# Minibinder variants against RsfS

The target is the bacterial ribosomal silencing factor RsfS: MLQNKLIEGEELAIAVAKHAFENKAKKIEVLNLKGISTIADYFVICNVASIPQLKALRRDVDKDIKSIYSVSPRAIEGSPESLWLIIDYVDVIFHIFHDDLRSTYSLEDLWSDASKLELAFLDAE

The starting design is a 69-residue minibinder: PRPFTEKEKKEVLQSMRDDLEREIAEIDEAFANGEISAEEAIARKMKALRRYLENVRAFMAYAKALDNQ

Here is the predicted structure of the unmutated complex.
């Protein structure tokens, strides 16, 4: 049961955020879009300091989520060279920004009608 | 051209958000009517999100440039 459960929704959003944190991503937020938009149930947002880190984060989070939960993204938009990636896990859209673009995009402000999830792992680790 | 007020910036950004949600609703309707597959609906929604974010980026850069002239 625990090894092969179908993960989705909030549980998937928290898992993506946790693994991004474990892989050194910064300013991690999870926005709850349920009842606000049908584009996704959750946005996971983070930033990294360099293009190599952006490439590594994408690879390493994808590997972790696939190996633990057997989930792969359906689509990826953007590129490391564009300083941002959008990774579609269906219910969850994972946004990886380079630091330079995170201050410009302030997604949590643009989507201020979305509530933020409490992320317990930020307190412990 | 004069700088945007904070109220004007908020209104422009809200209009862009409203346009995105309208496009998303149209995609949902096309899928519900059997006009496109689930995969095509997802692809269109991702492209709509990317365009929205690019438009926000362009607007904020322009507004910042006006603030600094």
């Amino acid at each position: 049961m625990l090894q092969n459960k179908l993960i989705e929704g909030e549980e998937l959003a928290i898992a993506v955020a946790k693994h991004a944190f474990e892989n050194k991503a910064k300013k991690i937020e999870v926005l709850n879009l349920k009842g606000i938009s049908t584009i996704a149930d959750y946005f996971v947002i983070c930033n990294v300091a360099s293009i190599p880190q952006l490439k590594a984060l994408r690879r390493d989070v994808d590997k972790d989520i696939k190996s633990i939960y057997s989930v792969s993204p359906r689509a990826i938009e953007g590129s490391p060279e564009s300083l941002w990636l959008i990774i579609d896990y269906v219910d969850v859209i994972f946004h990886i920004f380079h630091d330079d673009l995170r201050s410009t995009y302030s997604l949590e402000d643009l989507w201020s009608d979305a509530s933020k999830l409490e992320l317990a792992f930020l307190d412990a680790e | 051209p004069r700088p945007f007020t904070e109220k004007e910036k908020k209104e422009v950004l809200q209009s862009m958000r409203d346009d995105l949600e309208r496009e998303i609703a149209e995609i949902d309707e096309a899928f519900a009517n059997g006009e496109i597959s689930a995969e095509e609906a997802i692809a269109r929604k991702m492209k709509a999100l990317r365009r929205y974010l690019e438009n926000v980026r362009a607007f904020m850069a322009y507004a910042k440039a006006l603030d600094n002239q």

All structures and binding effects described here are computed predictions, and none has been measured.

Round 1. When M46L is modeled, the complex with the target is stabilized. In the binder's second helix, Met46 rests against the target's Glu77, Ile86 and Asp88. Leucine trades Ile86 for Ala75, while binder Arg50 gains packing and a backbone hydrogen bond with target Glu77. The shorter, branched side chain may fit these strands better. This variant becomes the reference, the best design so far and the base for further substitutions.

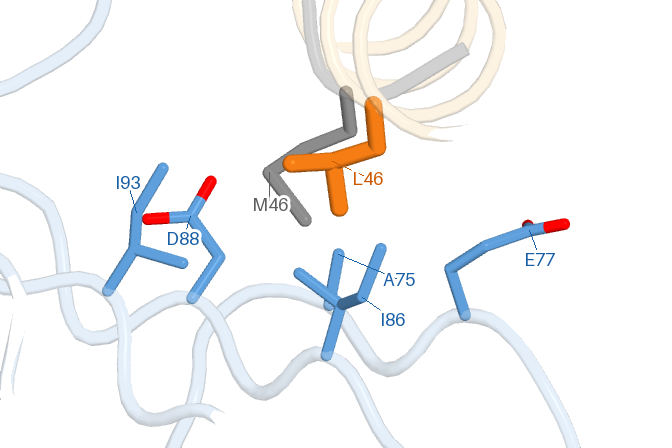
M46L is shown with target Ala75, Glu77, Ile86, Asp88 and Ile93, with the old side chain gray, the new one orange and the target's residues blue. Only one of the repeated predictions is pictured each time, with dashes for its possible hydrogen bonds; the discussion ignores those that don't recur across predictions.

Round 2. The R57A variant is predicted to bind more strongly than the reference. Arginine in the second helix touches target Thr104 and Tyr105, whereas alanine reaches only Tyr105, and binder Arg50 loses its new hydrogen bond. These losses don't explain the gain, but R57A is carried forward.

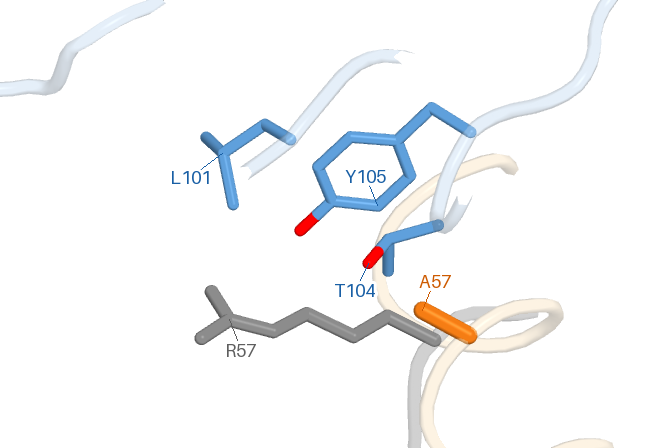
R57A is shown with target Leu101, Thr104 and Tyr105.

Round 3. For A61Q, we'd expect binding on par with the reference's. Neither side chain makes lasting contact with the target from this spot late in the second helix, so the binder keeps Ala61.

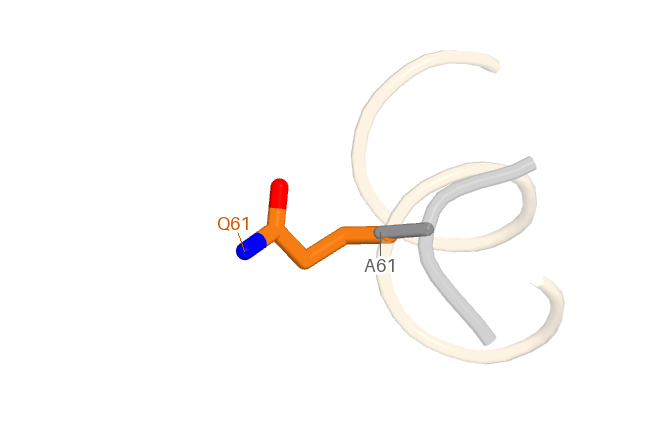
A61Q is shown with no target residue near enough to draw.

Round 4. With E21Y+L49H, the modeled complex seems far more loosely bound. In the reference, binder Glu21 hydrogen-bonds to target Ser37 and Thr38, and binder Leu49 nestles among target Ile39, Phe43 and Ile86. The variant cannot be placed reliably on the target. Losing those hydrogen bonds or burying a polar histidine could be responsible, and both substitutions are dropped.

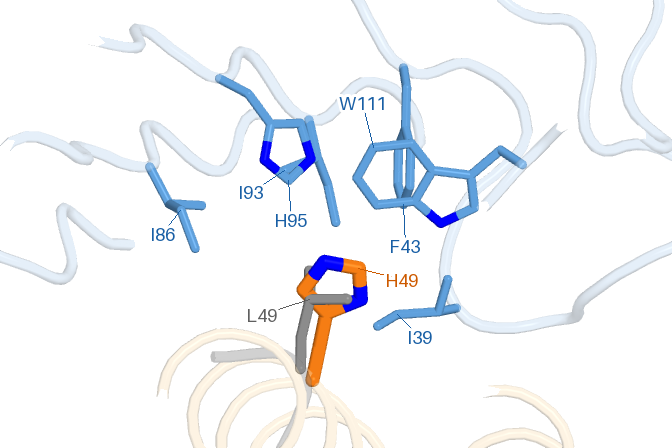
L49H is shown with target Ile39, Phe43, Ile86, Ile93, His95 and Trp111.

Round 5. When R17K is modeled, the complex is destabilized. From the binder's first helix, Arg17 forms a salt bridge with target Asp113, hydrogen-bonds to the backbone of Leu110 and lies against Trp111. Lysine touches target Ile36 and Trp111 but makes neither polar link, and binder Leu20 and Leu49 lose some packing. Charge alone apparently cannot replace arginine's broad, hydrogen-bonding tip, so arginine stays.

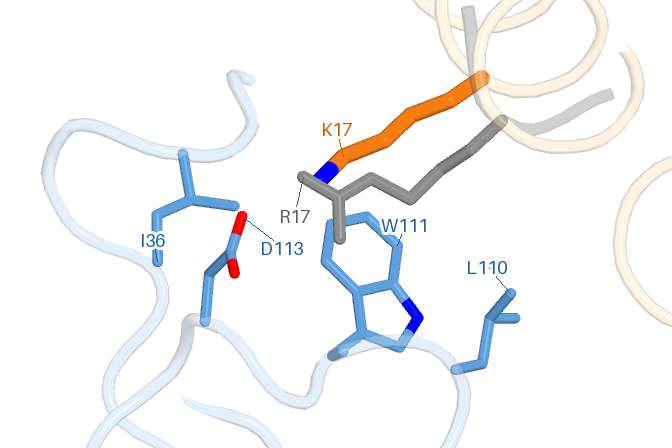
R17K is shown with target Ile36, Leu110, Trp111 and Asp113.

Round 6. The L13F+L53G+V56A variant is predicted to bind more strongly. Binder Leu13 only grazes target Leu110, while phenylalanine presses against both it and Asp109. Glycine at 53 gives up most of leucine's contact with target Trp84, Tyr105 and Leu107, and alanine at 56 still meets Leu110. Binder Leu49 gains target His95 and Trp111 as binder Tyr52 loses its packing. Smaller side chains may let the helix settle differently, though no substitution can be credited alone. All three enter the reference.

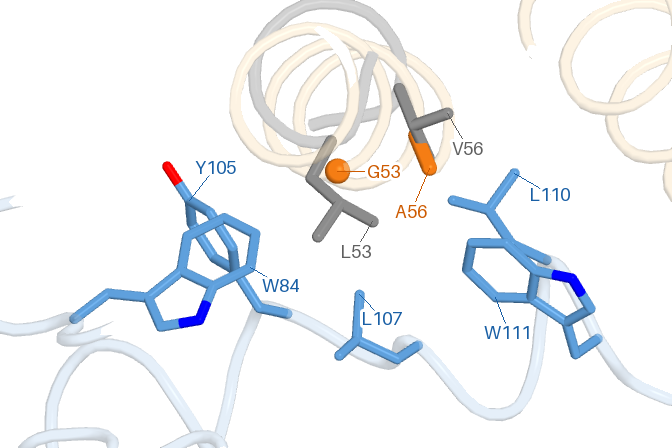
L53G+V56A is shown with target Trp84, Tyr105, Leu107, Leu110 and Trp111.

Round 7. For L49Y, we'd expect much weaker binding. The binder's leucine sits in a largely hydrophobic pocket of target Ile39, Phe43, Ile93, His95 and Trp111, whereas tyrosine contacts only Ile39 and Ile86. Its rigid ring probably fits poorly, and leucine is retained.

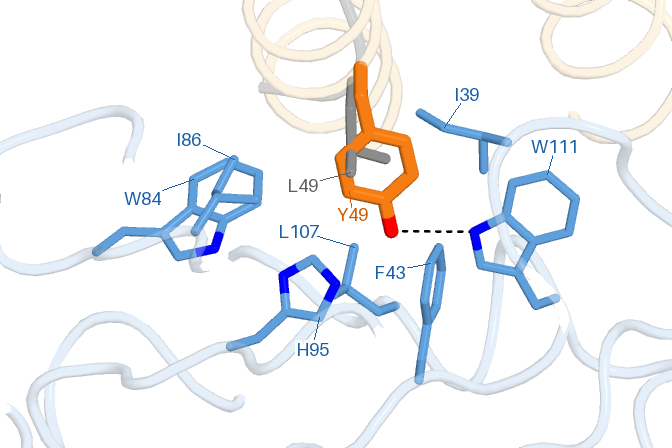
L49Y is shown with target Ile39, Phe43, Trp84, Ile86, His95, Leu107 and Trp111.

Round 8. With I24L, the predicted complex seems about as tightly bound. Both isomers lean from the first helix onto target Ile39, suggesting that the exact branching matters little. The reference is unchanged.

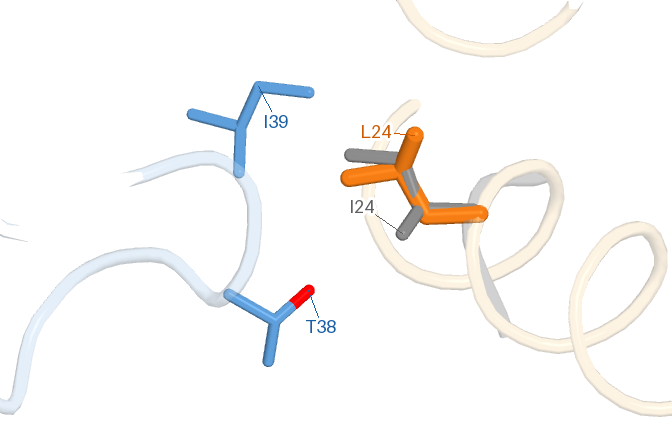
I24L is shown with target Thr38 and Ile39.

Round 9. When Y52T+E54I is modeled, the complex is stabilized. Threonine at binder position 52 just brushes target Leu110, as tyrosine does, and isoleucine at 54 takes over glutamate's contact with target Tyr105. A nonpolar side chain may suit that aromatic neighbor better, but the unchanged partners leave the cause uncertain. Both substitutions are kept.

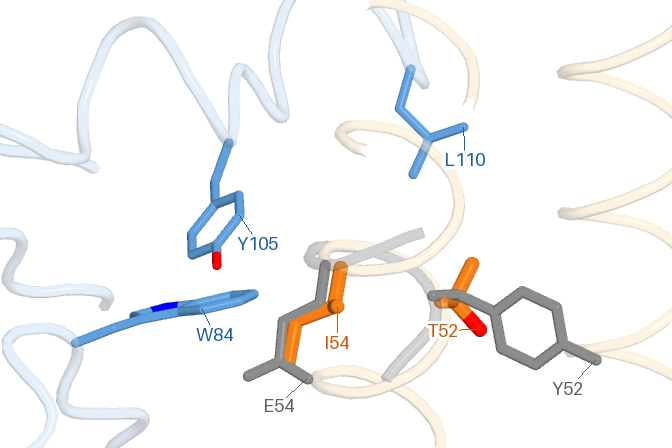
Y52T+E54I is shown with target Trp84, Tyr105 and Leu110.

Round 10. The F13M+E21T+R50Y variant is predicted to bind far less strongly. Methionine at 13 loses target Asp109, and threonine at 21 loses the hydrogen bonds to target Ser37 and Thr38. In the reference, binder Arg50 forms a salt bridge with target Glu77 and hydrogen-bonds to the backbones of Glu77 and Trp84. Tyrosine still packs there, but hydrogen-bonds to target Ser82 instead. The lost polar links plausibly matter, even though binder Lys47 now pairs with Glu77. The set is discarded.

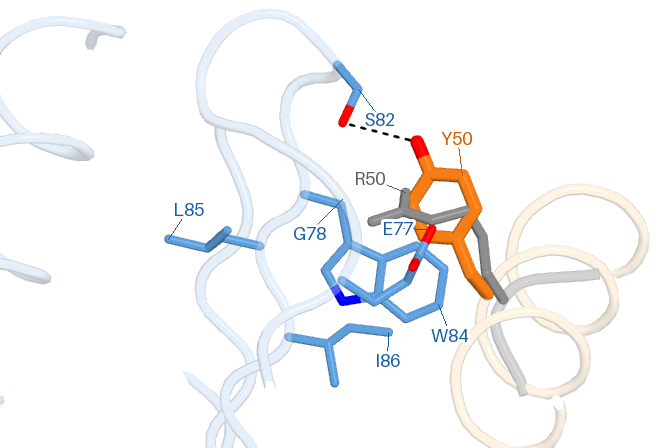
R50Y is shown with target Glu77, Gly78, Ser82, Trp84, Leu85 and Ile86.

Round 11. For R17I+E21I+L46N, we'd expect binding far weaker than the reference's. No reliable binding arrangement emerges, so the new contacts are unknown. Isoleucines cannot reproduce the side-chain hydrogen bonds of binder Arg17 and Glu21, and asparagine puts a polar group where binder Leu46 meets target Ala75, Glu77 and Asp88. Any of these could contribute, and none is kept.

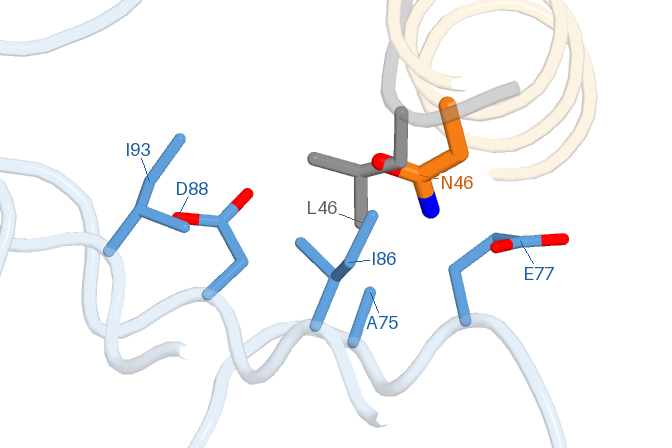
L46N, laid onto the earlier design's pose, is shown with target Ala75, Glu77, Ile86, Asp88 and Ile93.

Round 12. With I24V, the modeled complex seems to hold together about as well. Valine is one carbon smaller yet still reaches target Ile39, so a modest hydrophobic side chain appears sufficient. The binder retains Ile24.

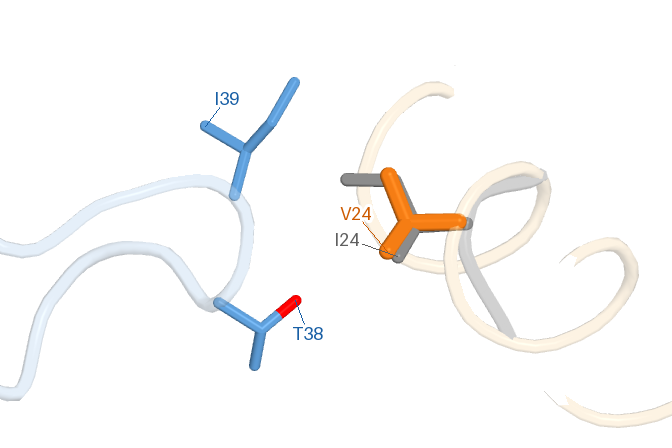
I24V is shown with target Thr38 and Ile39.

Round 13. When L49F is modeled, the complex is greatly destabilized. Phenylalanine keeps target Phe43 and Trp111, loses Ile93, and adds Trp84, Ile86, His95 and Leu107. Meanwhile, binder Leu46 loses target Ala75, and binder Arg50 loses its salt bridge with target Glu77. As with tyrosine, the ring may be too bulky to sit properly, however much it touches. Leucine stays.

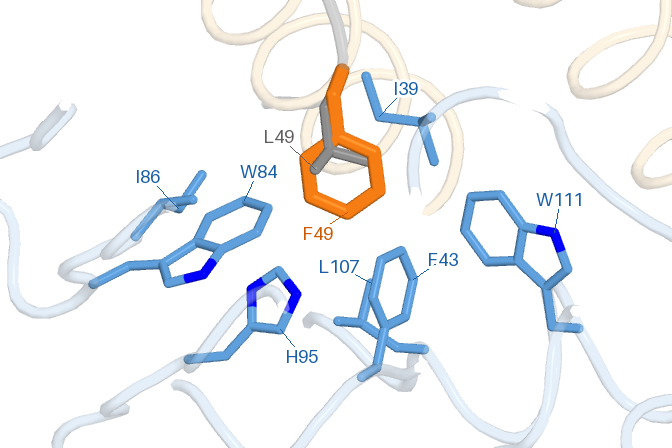
L49F is shown with target Ile39, Phe43, Trp84, Ile86, His95, Leu107 and Trp111.

Round 14. The F13I+R17E variant is expected to bind much less strongly. Isoleucine at 13 keeps target Leu110 but loses Asp109. Glutamate at 17 still lies against target Leu110 and Trp111, without arginine's hydrogen bond or salt bridge. A negative charge near target Asp113 is a likely liability, though this pair doesn't isolate it. Neither substitution is adopted.

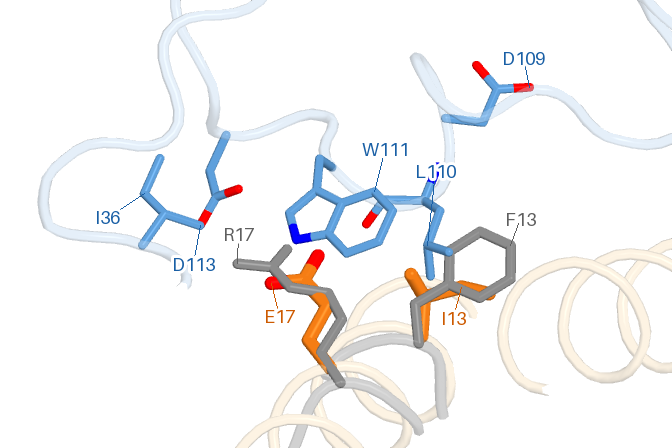
F13I+R17E is shown with target Ile36, Asp109, Leu110, Trp111 and Asp113.

Round 15. For I24F+I42S+R50A, we'd expect weaker binding. Phenylalanine at 24 still meets target Ile39, and serine at 42 keeps contact with target Arg74 while adding a hydrogen bond. Alanine at 50, however, hardly reaches target Glu77, Trp84 and Ile86. Losing arginine's network there may outweigh the new bond, and the reference stands.

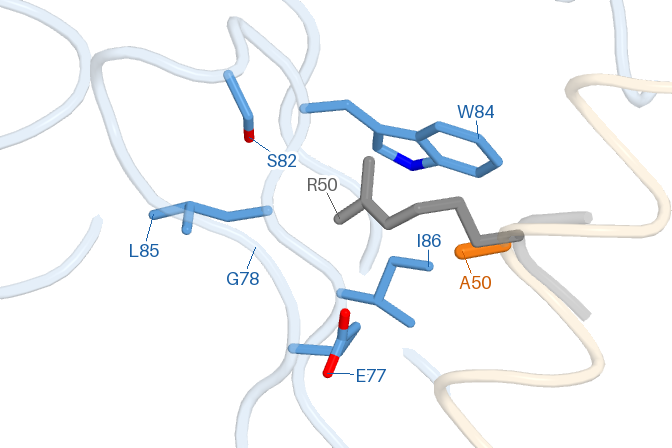
R50A is shown with target Glu77, Gly78, Ser82, Trp84, Leu85 and Ile86.

Round 16. With F13L+I42D+A61Q, the computed complex seems about as tightly bound. Aspartate at 42 adds a salt bridge to the contact with target Arg74, but sits near the target's like-charged Asp88. Leucine at 13 loses target Asp109, and glutamine at 61 only skims target Thr104. Gains and losses may cancel, and the reference is unchanged.

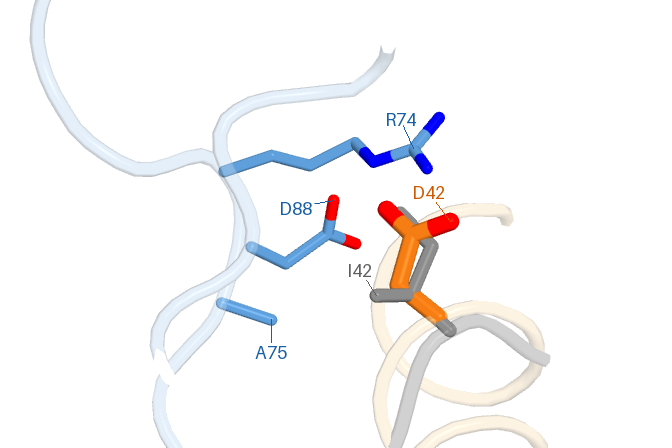
I42D is shown with target Arg74, Ala75 and Asp88.

The best design overall is the reference from round 9, which carries L13F+M46L+Y52T+L53G+E54I+V56A+R57A. Its interface is modeled with confidence, and its predicted binding is far better than the starting design's.

Its sequence is: PRPFTEKEKKEVFQSMRDDLEREIAEIDEAFANGEISAEEAIARKLKALRRTGINAAAFMAYAKALDNQ

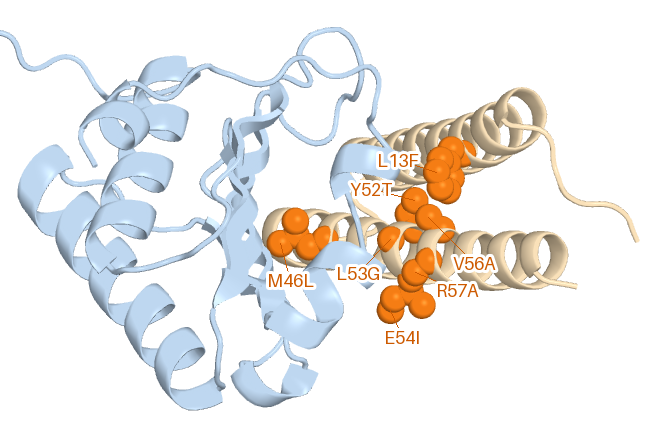
The whole final complex is shown with the target pale blue, the binder pale orange and the side chains that differ from the start as orange spheres.

Against RsfS, the predictions favor snug hydrophobic packing supported by specific polar links. On the binder's first helix, that means arginine at 17 for target Asp113 and the Leu110 backbone, and glutamate at 21 for target Ser37 and Thr38. Binder Phe13 and Leu20 cover target Leu110 and Trp111, although phenylalanine is not shown to be essential. Position 24 accepts isoleucine, leucine or valine.

On the second helix, they favor leucine at 46 against the target's strands, leucine at 49 in the hydrophobic pocket, arginine at 50 for target Glu77, and alanine over arginine at 57. Smaller residues at 52, 53 and 56 and isoleucine at 54 also do well. Their support, like that for positions 21 and 50, comes only from combined substitutions.

The clearest things to avoid are an aromatic ring at 49 and the loss of arginine at 17, even to lysine. Every variant that replaces binder Glu21 or Arg50 is also predicted to bind more weakly.